The target is a DUF3630 family protein from Hymenobacter. Its binding site spans helices and loops, mixing hydrophobic side chains with acidic and other polar ones.

Target sequence: MVQFFPSRWVGNQWPSIEMEPVETILFQLVLCYLADSYQFQLPPLVHTLDGCFADFELLGVEASLDLDNWSLSFACPDEAVRDQVLLTLQELPPDFFELIK

The binder is a nanobody, starting from this sequence: ELQLVESGGGLVQAGGSLTVSCAASGRTLRGYVTGWSRQAPGKERELVAGIYVGGSTYYADSVKGRFTISRDNAKNTLYLQMNSLKPEDTAMYYCAAIPAYLFQNINDGQFDYWGQGTQVTVSG

Computed backbone of the complex, before any changes:
Amino acid sequence: MVQFFPSRWVGNQWPSIEMEPVETILFQLVLCYLADSYQFQLPPLVHTLDGCFADFELLGVEASLDLDNWSLSFACPDEAVRDQVLLTLQELPPDFFELIK
Amino acid sequence: ELQLVESGGGLVQAGGSLTVSCAASGRTLRGYVTGWSRQAPGKERELVAGIYVGGSTYYADSVKGRFTISRDNAKNTLYLQMNSLKPEDTAMYYCAAIPAYLFQNINDGQFDYWGQGTQVTVSG
Repeated sequence: MVQFFPSRWVGNQWPSIEMEPVETILFQLVLCYLADSYQFQLPPLVHTLDGCFADFELLGVEASLDLDNWSLSFACPDEAVRDQVLLTLQELPPDFFELIK
Repeated sequence: ELQLVESGGGLVQAGGSLTVSCAASGRTLRGYVTGWSRQAPGKERELVAGIYVGGSTYYADSVKGRFTISRDNAKNTLYLQMNSLKPEDTAMYYCAAIPAYLFQNINDGQFDYWGQGTQVTVSG
């Protein structure tokens, strides 16, 4: 079951959206969906030891989508933008995610 | 597994209109980037129209203004409405799809799923 819920990154205090399950497929689906919905070019993935992240601009602010062994999250410094993105993701129908086991 | 079956091809007069359909089964198209490609004899296959996962559309310059792609998620069906048809539109038309999570490798050769095609022939 795919879930999205609001939170905040500890390190930089950015408003965030935490996501479950923590899976590479969900990261890619969300990135692809946001890129189309908010009309930004798919950014290059930066691979790390424990996962990957992508940085982009969305609604005029910087944003990041980050995946590691423990978490998958979107974050940006603007809480209103985070809240708008959260609603966009929560409105997706369950069959959008049927490829995630 | 996703399966795609095209229908609606046929012979049509130049200047006429035709709609081809692609029925999908096994999976919903909602999580896929989908499109229509065509191949005429002796030519390379070309992507003519696409629908991205968020609903944005793509059209090749050669068909822009004449063709309209649409998707009916309730019927799990992709459509291509072709108007003002020209003899150079004669080709086998293929429905194609790729899971959105693989989208970063976009070109006509990167689609994972293909139908068997429907022939469109434009005469006169």

All structures and binding effects here come from computation, and only experiments could confirm them. Numbering runs sequentially along each chain, without an antibody scheme. Each candidate is built on and compared with the reference, the best design so far.

## Candidate 1

Problem: What does Q104→N do in the binder's CDR3?

Solution: It scores far below the reference. Q104 only grazes target L42, yet the mutant cannot be placed reliably. That faint contact does not explain the drop.

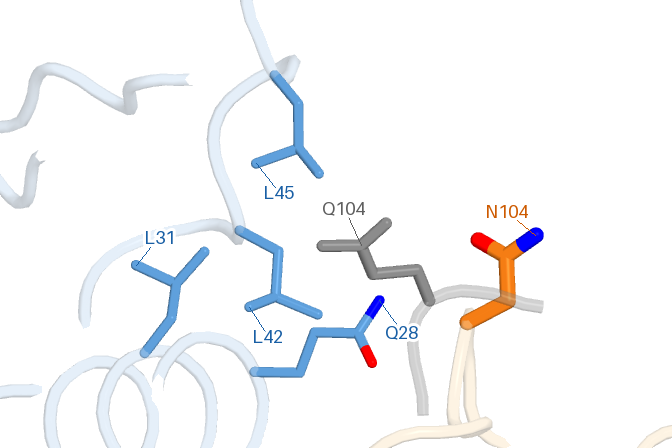
Q104→N, with the old side chain gray, the new one orange, and target Q28, L31, L42 and L45 blue. Dashes in these pictures mark polar contacts in a single prediction; only those that persist from model to model count as bonds in the text.

## Candidate 2

Problem: How does G31→A, in CDR1, fare?

Solution: It is predicted to be beneficial and becomes the reference. Glycine hardly reaches target L29 and F96, whereas alanine rests against F96, plausibly filling a small hydrophobic gap. Binder T28 also gains a hydrogen bond to target E98.

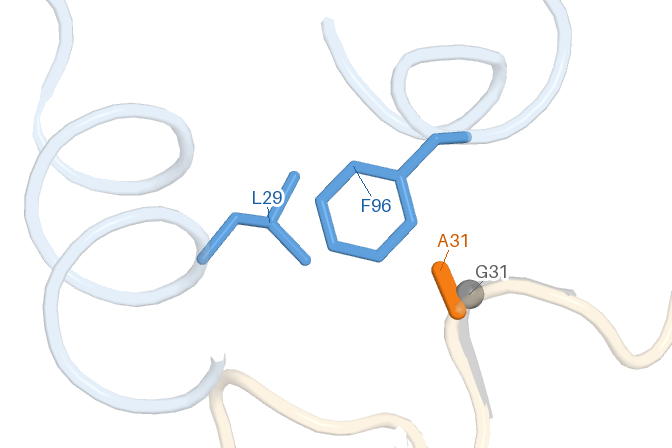
G31→A beside target L29 and F96.

## Candidate 3

Problem: What follows from R30→K in CDR1?

Solution: The modelled interaction gets much weaker. Arginine lies against target P93, D95 and F96 and forms a salt bridge with D95. Lysine yields no dependable binding mode, so positive charge alone seems insufficient.

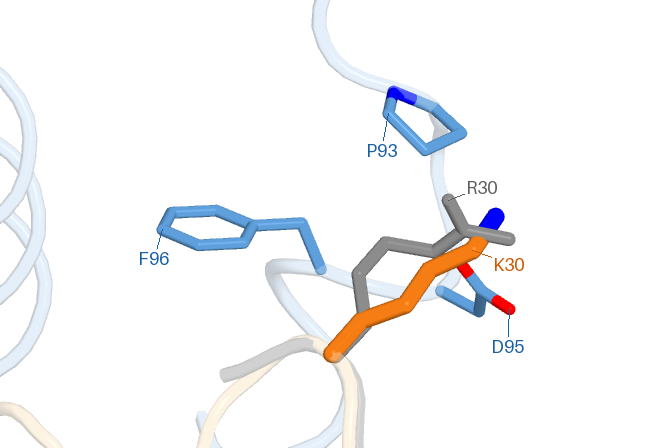
R30→K overlaid on the reference pose, with target P93, D95 and F96.

## Candidate 4

Problem: What does G54→A change in CDR2?

Solution: This candidate is predicted to bind much more tightly and takes over as the reference. Alanine keeps the backbone hydrogen bond to target D36 and adds packing against Y33, D36 and S37. That snugger fit on the helix likely explains the gain. Binder V53 also acquires a backbone hydrogen bond to target D36, while binder S56 loses one.

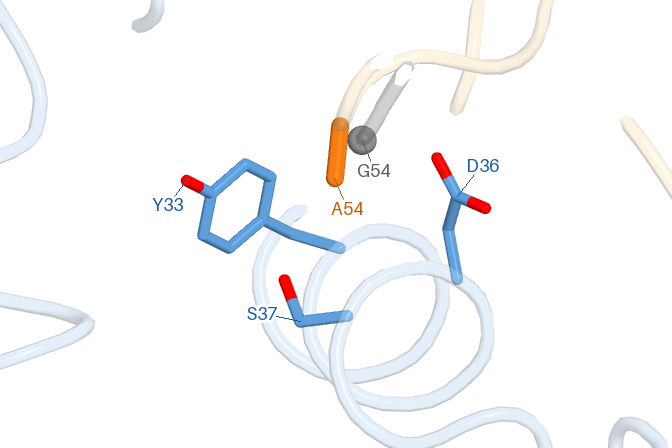
G54→A with target Y33, D36 and S37.

## Candidate 5

Problem: How does CDR3 respond to P99→F?

Solution: The mutation is computed to be strongly unfavorable. Proline only brushes target L99, while phenylalanine presses against target L29 and L99. However, binder T28 loses a hydrogen bond to target E98, and binder Y32 and V53 lose their packing against target L99 and C32, respectively. These losses may outweigh the local gain.

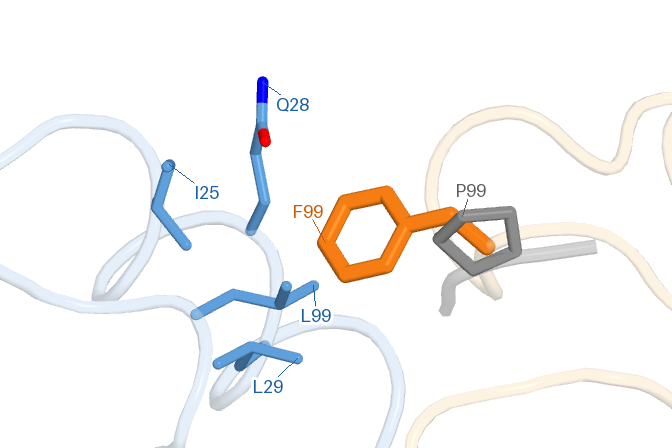
P99→F among target I25, Q28, L29 and L99.

## Candidate 6

Problem: What about V53→L + Q104→N, spanning CDR2 and CDR3?

Solution: The pair scores far below the reference. Like valine, leucine contacts target C32, Y33 and F96 and bonds through its backbone to D36. Binder position 104 still only skims target L42. Such similar contacts leave the result unexplained.

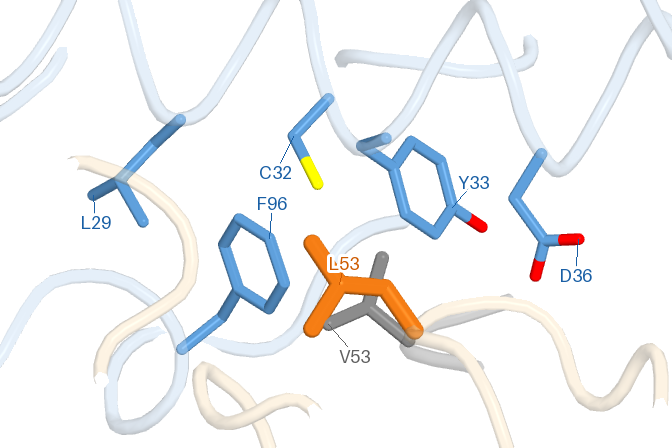
V53→L with target L29, C32, Y33, D36 and F96.

## Candidate 7

Problem: What is the effect of T28→R in CDR1?

Solution: It is predicted to be highly deleterious. Threonine holds target E98 through packing and hydrogen bonds, while the mutant has no convincing placement. Despite its complementary charge, arginine may be too long here.

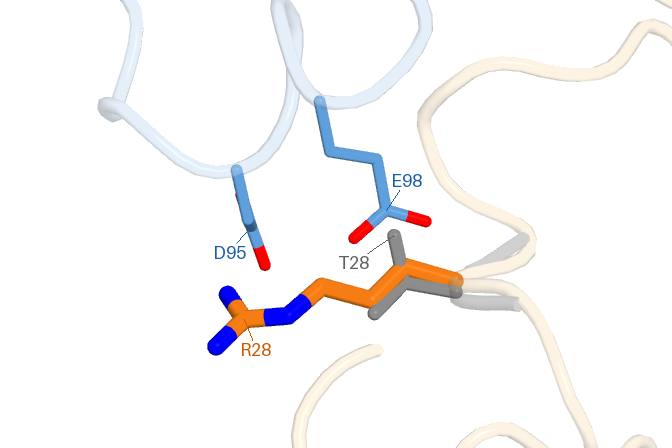
T28→R overlaid on the reference pose, near target D95 and E98.

## Candidate 8

Problem: What happens with V53→L + P99→F + Q104→N?

Solution: The modelled interaction gets stronger, and all three mutations enter the reference. Binder L53 keeps valine's contacts, F99 meets target I25, L29 and L99, and N104 now lies against target Q41 and L42, hydrogen bonding to the L42 backbone.

Neighbors adjust too. Binder A100 gains target Q28 and L29, binder Y101 gives up target I25 and L29, and binder Y32 leaves target L99. Binder S56 regains its backbone bond to target D36. Since the same mutations score poorly when split between candidates 5 and 6, they appear to cooperate, perhaps by reseating CDR3.

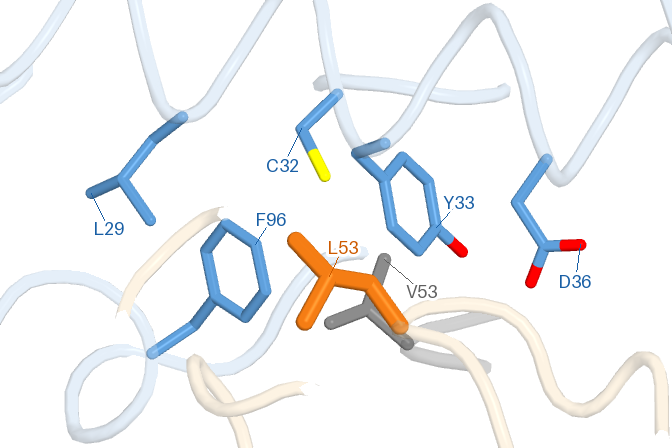
V53→L amid target L29, C32, Y33, D36 and F96.

## Candidate 9

Problem: How does Y52→N + L53→K + N104→W play out across CDR2 and CDR3?

Solution: Predicted binding is far weaker, and no reliable complex emerges. The replaced residues engage target D36, the C32/Y33/F96 patch, and Q41 and L42. Burying lysine could be costly, but this candidate cannot separate the three effects.

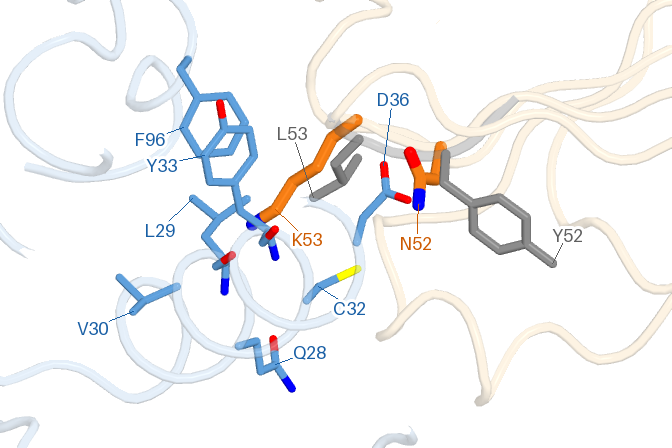
L53→K and Y52→N overlaid on the reference pose, with target residues including C32, Y33, D36 and F96.

## Candidate 10

Problem: What does R30→Y do in CDR1?

Solution: It is predicted to be neutral, so the reference stays. Tyrosine retains packing against target P93 and F96 but loses D95, salt bridge included. That charge pair therefore looks dispensable.

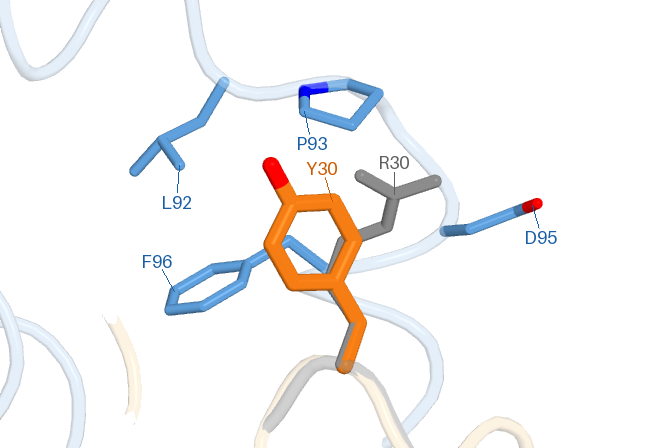
R30→Y beside target L92, P93, D95 and F96.

## Candidate 11

Problem: How does L53→D fare in CDR2?

Solution: It is computed to be very unfavorable, with no trustworthy placement. Leucine covers target C32, Y33 and F96. Aspartate would bring a negative charge onto that hydrophobic patch, next to the target's acidic D36, a likely mismatch.

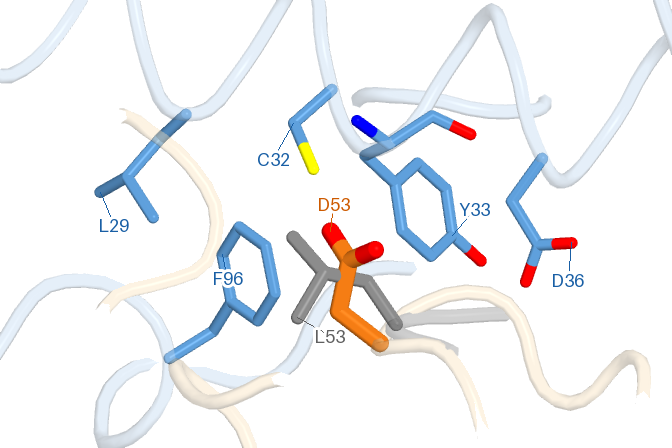
L53→D overlaid on the reference pose, with target L29, C32, Y33, D36 and F96.

## Candidate 12

Problem: What does the CDR2 mutation Y52→N do alone?

Solution: It scores far below the reference. Tyrosine leans on target D36, and with asparagine the binding mode becomes uncertain. The small amide may be unable to replace the ring's broad surface.

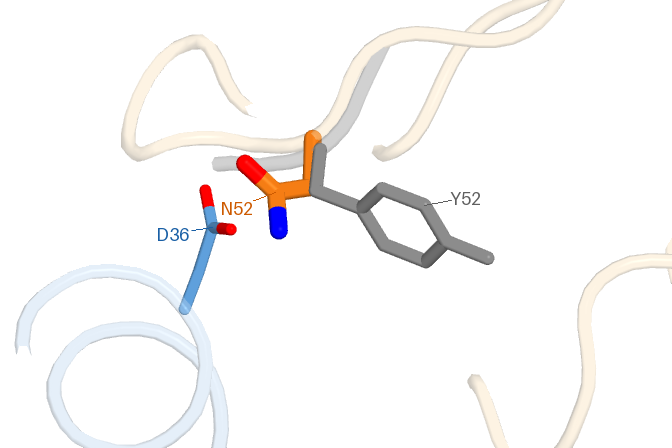
Y52→N overlaid on the reference pose, beside target D36.

## Candidate 13

Problem: What comes of S56→G in CDR2?

Solution: The modelled interaction gets weaker. Glycine keeps the backbone bond to target D36, but serine's side-chain hydrogen bonds to D36 and Q39 vanish, as does binder L53's backbone bond to D36. The hydroxyl probably helps secure this polar network.

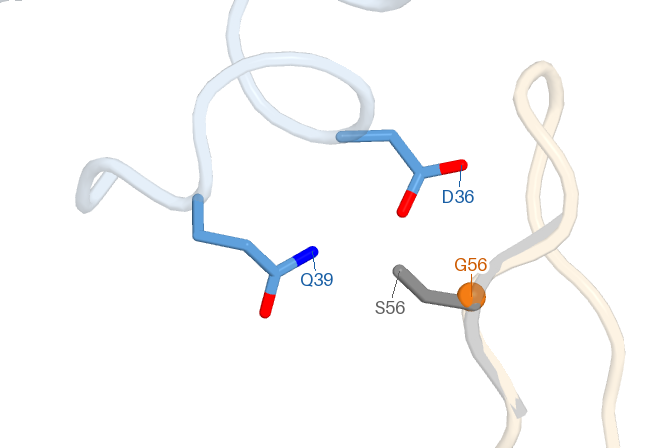
S56→G with target D36 and Q39.

## Candidate 14

Problem: How does F99→L affect CDR3?

Solution: The candidate is predicted to bind more weakly. Leucine still reaches target L99 but not I25 or L29, which binder Y101 picks up along with Q28. Binder A31 and A100 lose packing against target F96 and Q28, respectively, and binder S56 loses its backbone bond to target D36. The larger ring seems to suit this loop arrangement better.

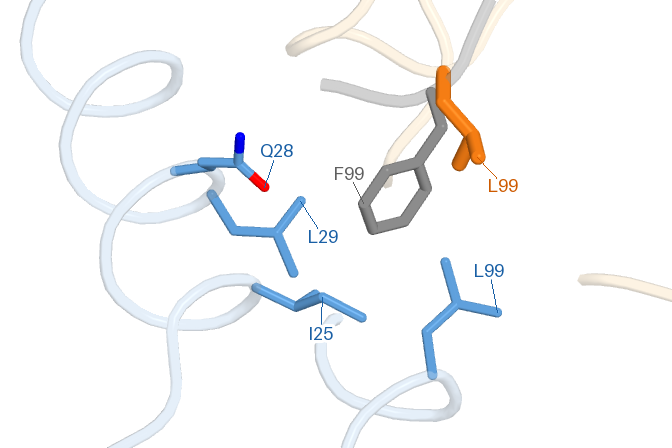
F99→L among target I25, Q28, L29 and L99.

## Candidate 15

Problem: What about F103→L, further along CDR3?

Solution: It scores level with the reference and is not kept. Either side chain makes only glancing contact with target L42, which may be why the swap matters little.

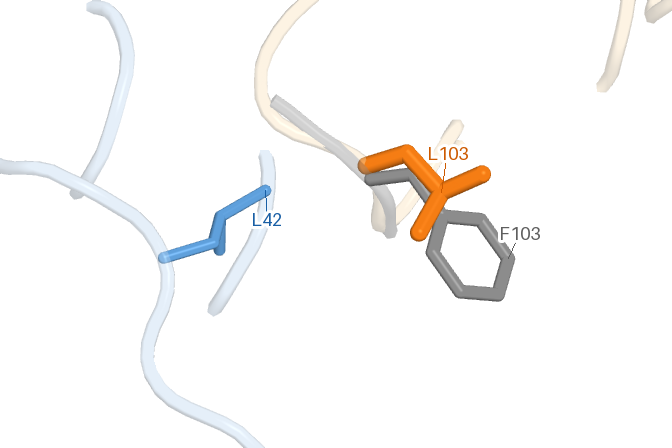
F103→L near target L42.

## Candidate 16

Problem: What does T28→N bring to CDR1?

Solution: Predicted binding is essentially unchanged, and threonine stays. Asparagine loses packing against target D95 and E98 but keeps the backbone bond to E98 and still hydrogen bonds to D95. Either compact polar residue appears adequate.

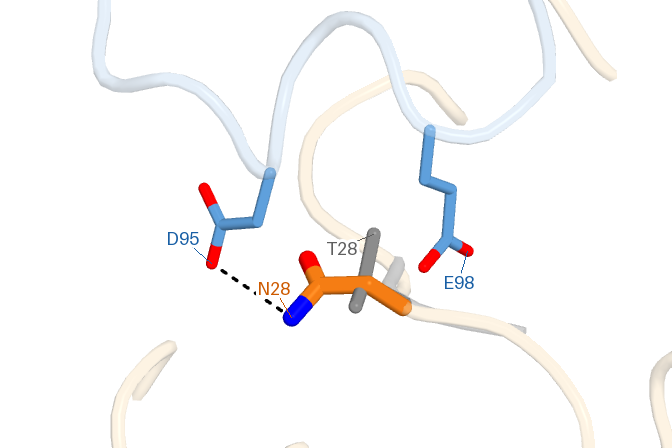
T28→N with target D95 and E98.

## Candidate 17

Problem: How does R30→I + Y101→P, in CDR1 and CDR3, fare?

Solution: The pair is computed to be favorable and becomes the reference. Isoleucine preserves packing against target P93, D95 and F96 without the salt bridge. Proline, like the tyrosine before it, scarcely meets target C32 and L42. Hydrophobic fit or a stiffer CDR3 could contribute, but neither mutation is tested alone.

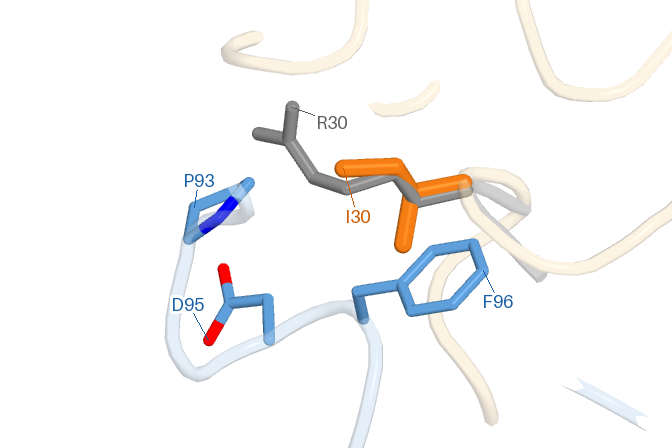
R30→I beside target P93, D95 and F96.

## The resulting design

Candidate 17 is the best overall, scoring far above the start with a confidently predicted interface. It carries R30→I + G31→A + V53→L + G54→A + P99→F + Y101→P + Q104→N.

Final sequence: ELQLVESGGGLVQAGGSLTVSCAASGRTLIAYVTGWSRQAPGKERELVAGIYLAGSTYYADSVKGRFTISRDNAKNTLYLQMNSLKPEDTAMYYCAAIFAPLFNNINDGQFDYWGQGTQVTVSG

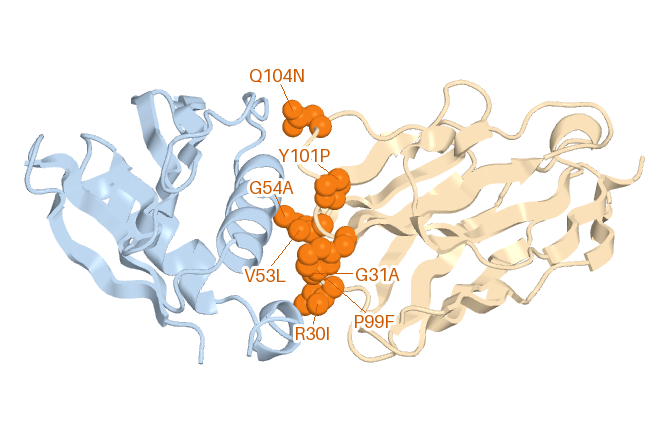
The final complex, with the target pale blue, the binder pale orange and the mutated side chains as orange spheres.

## What this target wants

In CDR2, the predictions favor surrounding target D36 with tyrosine at binder position 52, backbone hydrogen bonds from 54 to 56, and a serine hydroxyl at 56. Alanine at 54 adds valuable packing, and a hydrophobic residue at 53 covers target C32, Y33 and F96.

In CDR1, they favor a compact polar residue at 28 facing target D95 and E98, a side chain at 30 that covers target P93 and F96, and alanine at 31. In CDR3, F99 against target I25, L29 and L99, and N104 against the target's loop backbone, are favored only as a set with binder L53. Binder A100 and L102 add packing around target Q28 and C32.

The predictions argue against charge at binder position 53, arginine at 28, lysine at 30, and trimming the side chains at 52, 56 or, once that set is in place, 99.